Designing a minibinder against a Campylobacter coli WG repeat protein

The starting design is a 70-residue minibinder that lays its first two strands and a helix against an aromatic-rich surface of a WG repeat-containing protein from Campylobacter coli. Every structure and binding outcome here is a prediction, with no experimental measurement behind it.

Target sequence: EFAIEPKFDYVWSFGEGLAAVELNGKYGFIDKNGEFAIEPKFDYVWSFGEGLAAVELNGKWGFIDKNGEFAIEPKFDYVWSFWERLAGVKLNGKWGFIDKSGKIVIESKFDSGGHFSEGLAGVKLNGKWGFIDKNGEFAIKPNFDDAWYFREGLAKVGLNGKYGLIDKSGKIVIEPIFDDIDY

Starting design: MKEAFFLGPPKNNRRYQVRFEDDGKAFLYEKKDGKLTKVLDGIDDVSEVPKDVQEPFKNAVEEFKRLASQ

The binder's strands sit against the target's Y10, W12, Y44, W46 and E56. Its helix runs past the target's W80, W83, H115, W148 and Y149, with salt bridges to the target's K124, D146 and R151. Edits always refer to the binder, and each mutant is made from, and compared with, the best design so far.

The F5->L/L7->Y/R15->K mutant is predicted to bind far more weakly than the start. Binder F5, in the first strand, packs against target W46, loop residue L7 grazes target Y78, and R15, in the second strand, pairs with target E56. Leucine offers less surface and lysine keeps the charge, but the mutant has no reliable pose to show what matters.

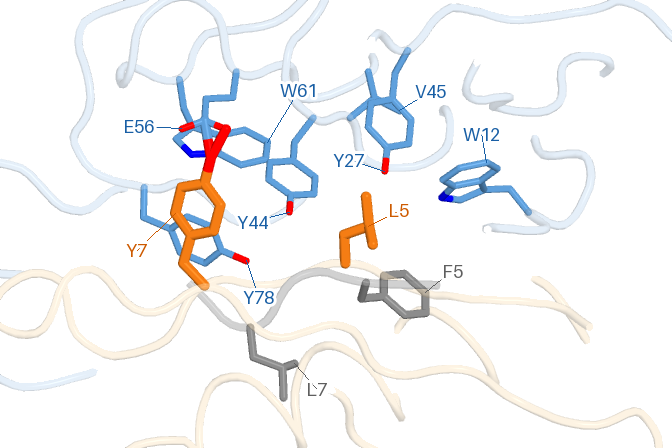
L7->Y and F5->L near target W12, Y44 and Y78, with old side chains gray, new ones orange and target residues blue. In every panel, a dashed line is a polar contact in that particular model; the text counts only contacts that most of the models share.

With E3->K/Q17->H/E63->A, the target is expected to be held much more weakly. All three original side chains make hydrogen bonds: strand residues E3 and Q17 to target S47 and Y44, and helix residue E63 to target S81 and W83. Disturbing them together may be too much, though the new placement is uncertain.

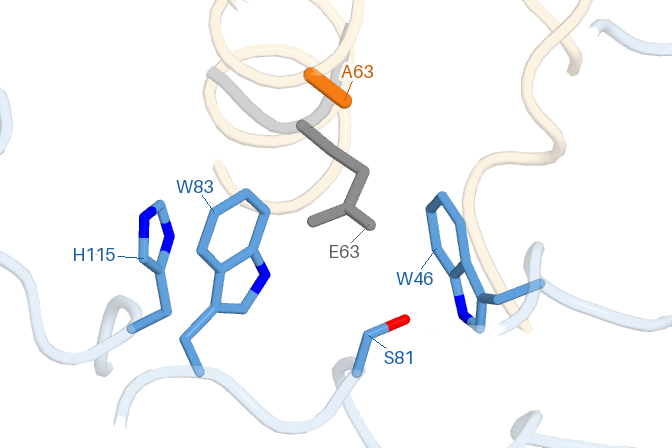
E63->A beside target W46, S81, W83 and H115.

F6->M/P9->G/K58->E is a predicted loss for binding. Binder F6 rests on target Y44, loop residue P9 on target Y78, and helix residue K58 pairs with target D146. No dependable pose emerges, but glycine could loosen the loop and glutamate would face a like charge.

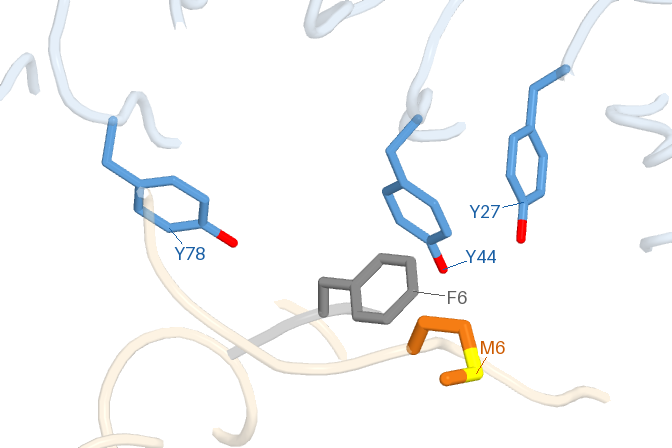
F6->M among target Y27, Y44 and Y78.

The R15->I/E55->L/R66->G mutant binds far more weakly in the prediction and cannot be placed with confidence. The edits remove the charges that pair with target E56 and K124, along with the helix side chain lying on target W83. Glycine may also destabilize the helix.

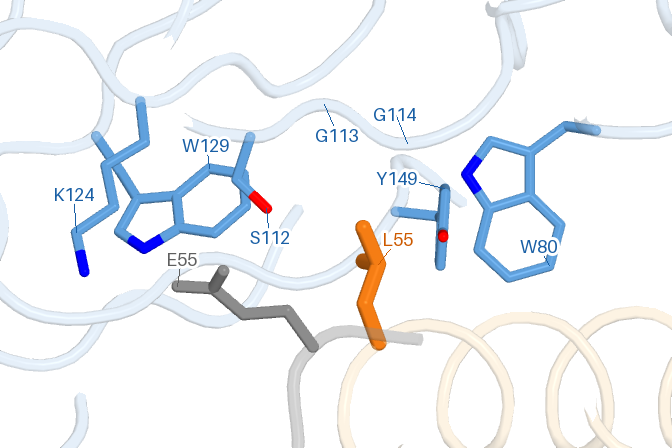
E55->L near target S112, K124 and W129.

Should F6->L/R15->W/E63->Y be adopted, the modelled hold on the target weakens. Tryptophan cannot replace the salt bridge to target E56, and tyrosine may crowd the space between target W46, W83 and H115. Without a trustworthy pose, both explanations are tentative.

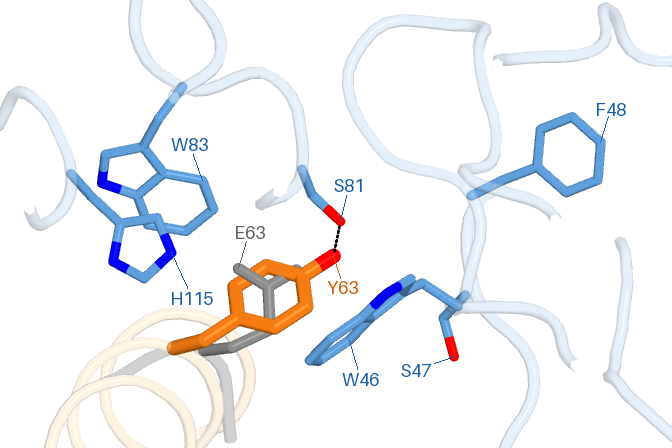
E63->Y near target W46, S81, W83 and H115.

K2->R/D45->E/R66->A is a computed loss. Binder K2 bonds to target S13 through its backbone, and loop residue D45 lies near target D180, so those conservative edits should change little. Alanine gives up arginine's reach to target F82 and W83, a plausible cost, although the pose is unresolved.

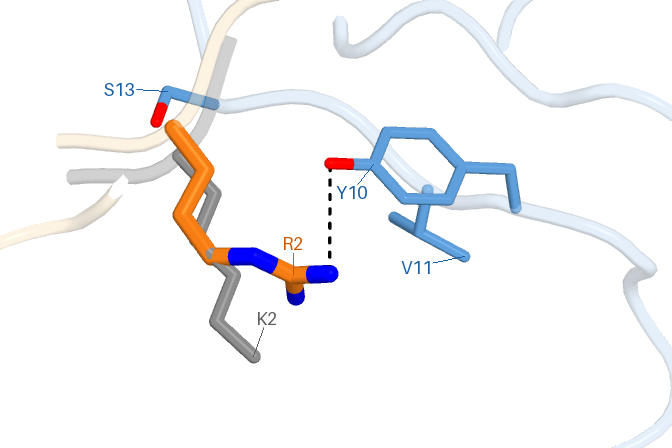
K2->R beside target Y10, V11 and S13.

The F6->E/Q17->E/K65->E mutant is predicted to bind far more tightly and becomes the best design so far. On the helix, K65 faced the like charge of target R151, whereas E65 forms a salt bridge with it and a hydrogen bond to target Y149. Binder E17 keeps the hydrogen bond to target Y44 and adds packing there. E6 retains phenylalanine's contacts with target Y44 and Y78, despite sitting near the negative target E56. The charge reversal at 65 is the clearest explanation, but it is not tested alone.

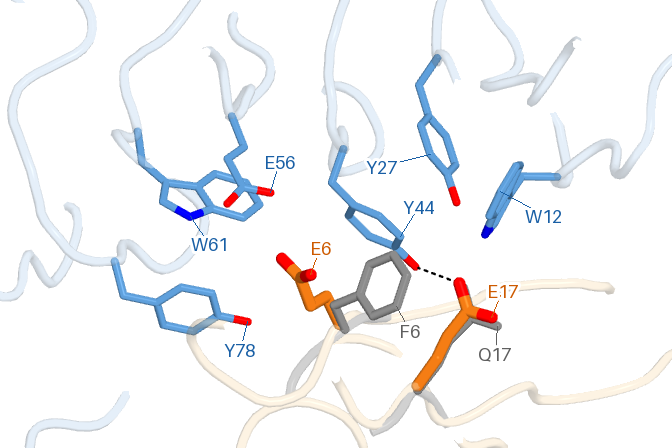
F6->E and Q17->E near target Y44, E56 and Y78.

With F5->M/E6->R/K58->G, the expected hold is much weaker, and no convincing pose is found. Methionine removes the ring against target W46, and arginine reverses the charge beside target Y44. Glycine forfeits lysine's contacts with target D146, A147 and W148, which probably help anchor the helix.

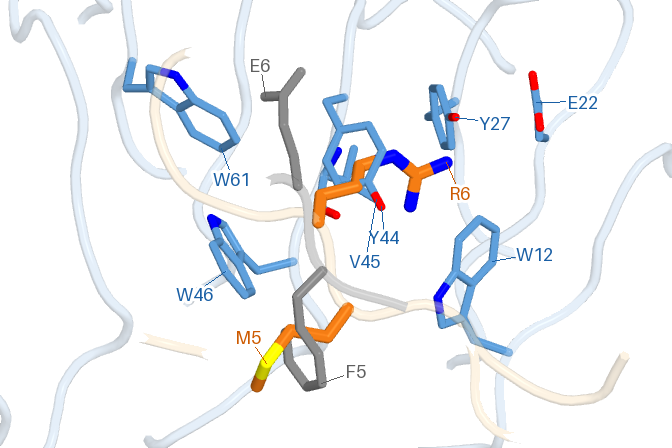
E6->R and F5->M near target W12, Y44 and W46, with the mutant laid onto the earlier design's pose.

E3->N/R15->L/A60->L/R66->A is a large predicted loss, again with uncertain placement. The side chains reaching target S47, E56 and W83 all shorten and lose their charges. Helix residue A60, which only brushes target W80, grows into space that may not be available.

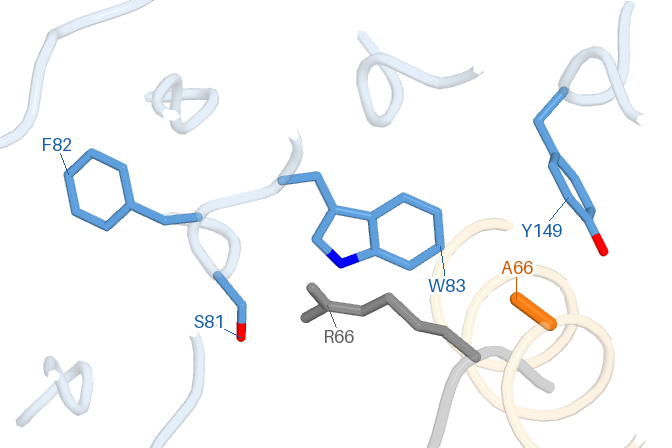
R66->A near target F82, W83 and Y149.

The F5->M/R19->M/N59->H/E63->N mutant is modelled as binding far more weakly. Binder M5 still meets target W46, but M19, in the second strand, largely loses arginine's packing on target Y10. On the helix, H59 keeps target W80 while losing target H115 and G113, and N63 bonds to target W83 but no longer to S81. The cost seems spread over both strands and helix.

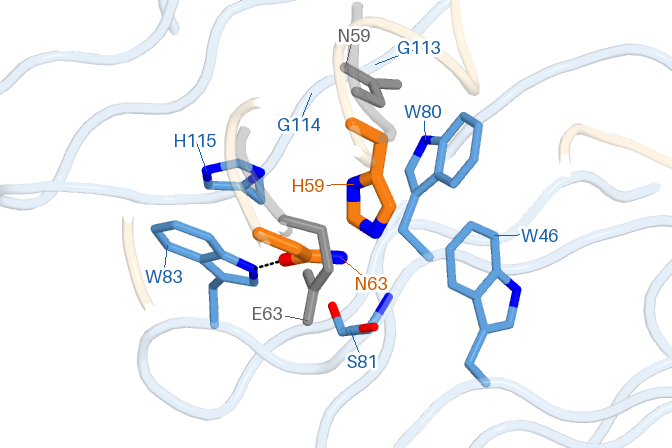
N59->H and E63->N near target W80, S81, W83 and H115.

Should K2->F/E62->L/E63->M be adopted, the target is predicted to be held far less tightly. Binder F2 loses the backbone-to-backbone bond with target S13. L62 and M63 both pack against target W83 and H115, but drop the glutamates' hydrogen bonds to target H115, Y149, S81 and W83. Here, hydrophobic contact apparently fails to repay the lost polar bonds.

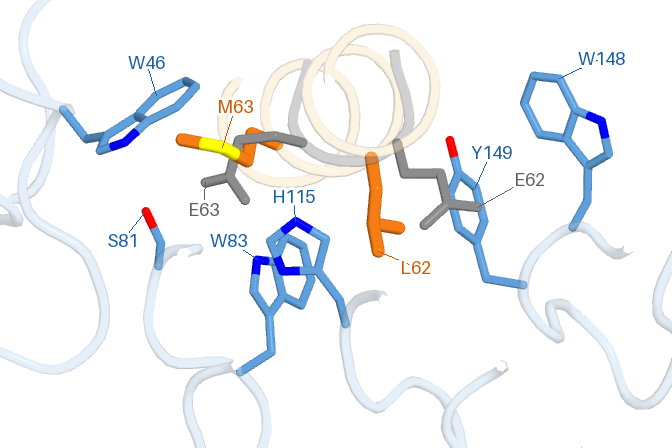
E63->M and E62->L near target W83, H115 and Y149.

N59->F/V61->Y/R66->W is a predicted gain, and all three helix edits are carried forward. Where asparagine touched target W80, G113 and H115, F59 also reaches target G114 and W129. The glycines plausibly leave room for a flat ring among the aromatics. Binder Y61 meets target W148 as valine did, and W66 stays on target W83, trading the bond to target F82 for packing on target G49 and E50. The edits share the credit.

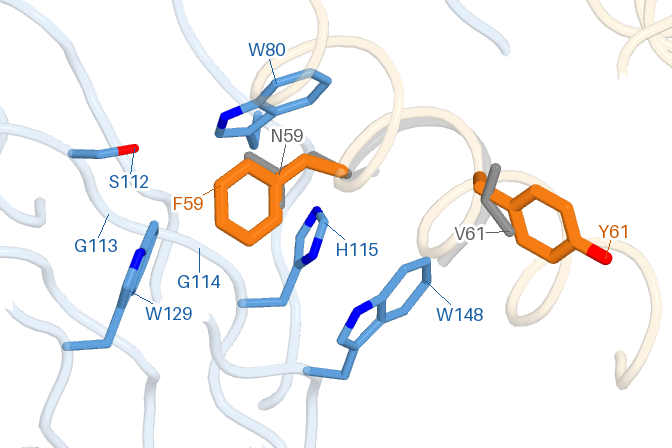
N59->F and V61->Y near target W80, G114, W129 and W148.

The K2->R/E55->D/E63->A/W66->R mutant binds more tightly in the prediction and becomes the best design so far. Binder R2 adds packing on target Y10. D55 keeps the bonds to target S112 and K124 while packing on S112 and W129. The restored R66 now lies against target W83, S117 and Y149 and bonds to the backbone of target F116. A63 gives up nearly all of glutamate's contacts, so those appear dispensable here. K2->R and E63->A both featured in losing mutants earlier, which shows how little a combined result says about one edit.

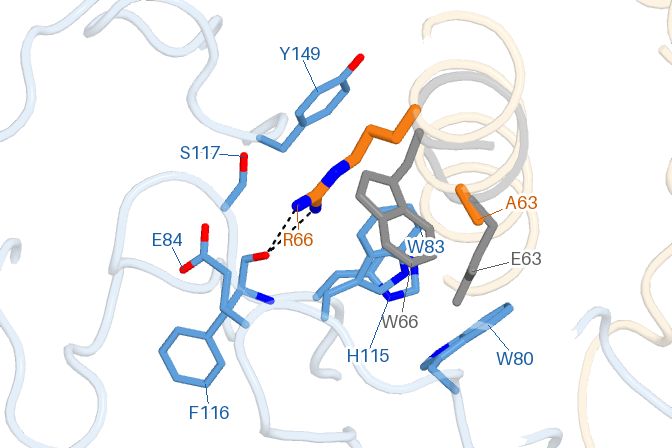
W66->R and E63->A near target W83, H115, F116 and S117.

With R2->Y/F59->L/E62->H/E65->D, the computed hold is far weaker. Binder L59 keeps only target W80 and G114 from the ring's broad footprint, H62 loses target H115, and Y2 loses the backbone-to-backbone bond with target S13. D65 preserves the bonds to target Y149 and R151, so the other edits look more responsible.

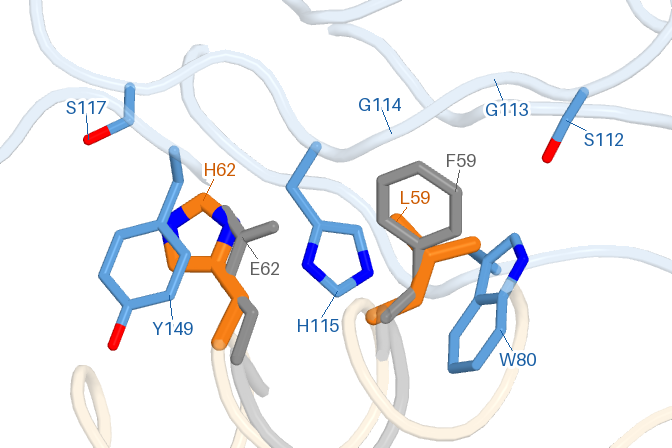
F59->L and E62->H near target W80, G114, H115 and Y149.

R2->L/E6->R/A63->W is a large predicted loss. Binder R6 turns repulsion from target E56 into a salt bridge, and W63 packs on target S81, W83 and H115. Meanwhile L2 loses target Y10, and E17 loses its hydrogen bond to target Y44. The contacts do not explain so large a drop.

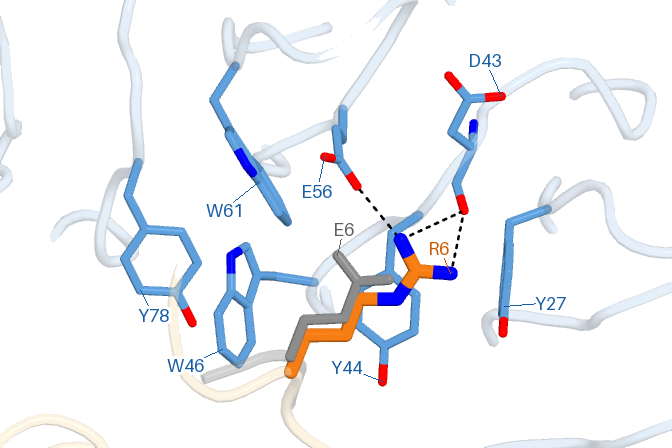
E6->R near target D43, Y44, E56 and Y78.

The F5->H/E6->H/L7->E mutant is expected to bind far more weakly. These consecutive binder residues face target W46, Y44 and Y78. More polar side chains at 5 and 7 may suit that aromatic surface poorly, but the pose is too uncertain to tell.

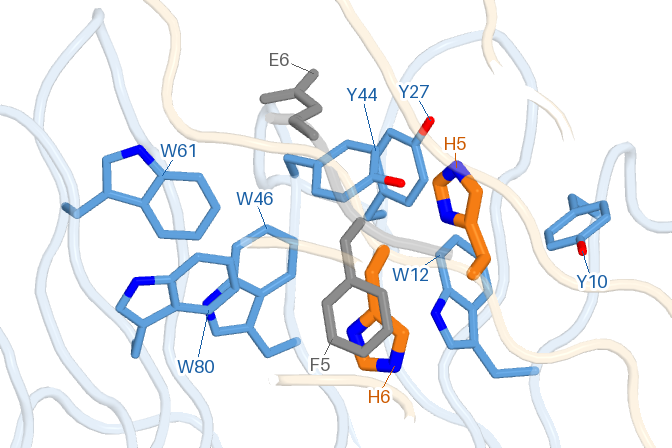
E6->H and F5->H near target W12, Y44 and W46, with the mutant laid onto the earlier design's pose.

Should R2->E/E21->D/D55->L/Y61->F be adopted, the predicted hold weakens sharply, with no reliable pose. Binder E21 and Y61 only skim target Y10 and W148. Likelier costs are replacing the arginine on target Y10 and removing the acid that bonds to target S112 and K124.

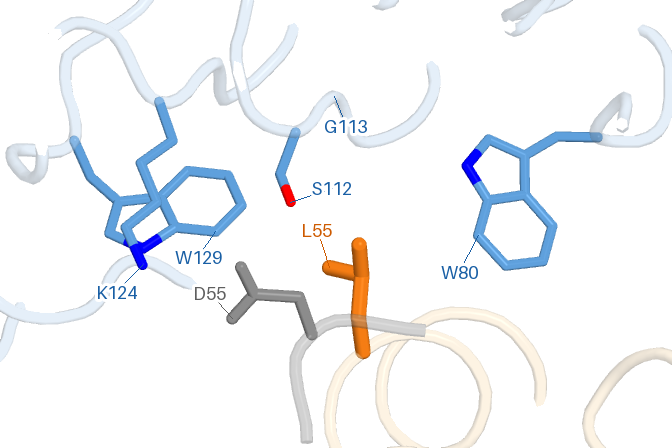
D55->L near target S112, K124 and W129.

The best design overall comes from the K2->R/E55->D/E63->A/W66->R mutant. It has a confidently modelled interface and is predicted to bind far more tightly than the start, from which it differs by K2->R/F6->E/Q17->E/E55->D/N59->F/V61->Y/E63->A/K65->E.

Final design: MREAFELGPPKNNRRYEVRFEDDGKAFLYEKKDGKLTKVLDGIDDVSEVPKDVQDPFKFAYEAFERLASQ

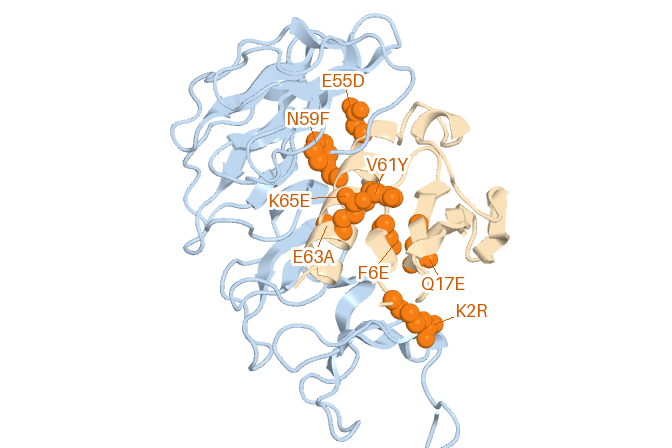
The whole final complex, with the target pale blue, the binder pale orange and side chains that differ from the start as orange spheres.

On the binder's helix, the predictions favor a phenylalanine at 59 between target W80 and W129, flanked by complementary charges: acids at 55 and 65 for target K124 and R151, and lysine at 58 for target D146. They also favor glutamate at 62 by target H115 and Y149, and a large side chain at 66 on target W83. Alanine suffices at 63. In and around the strands, they favor arginine at 2 on target Y10, F5 on target W46, glutamates at 6 and 17 around target Y44, and R15 paired with target E56.

The predictions disfavor mutants that replace these salt bridges with hydrophobic residues, put a bulky ring at 63, or cut 58 or 66 down to a minimal side chain. Since every mutant combines edits, each single-position preference remains an inference.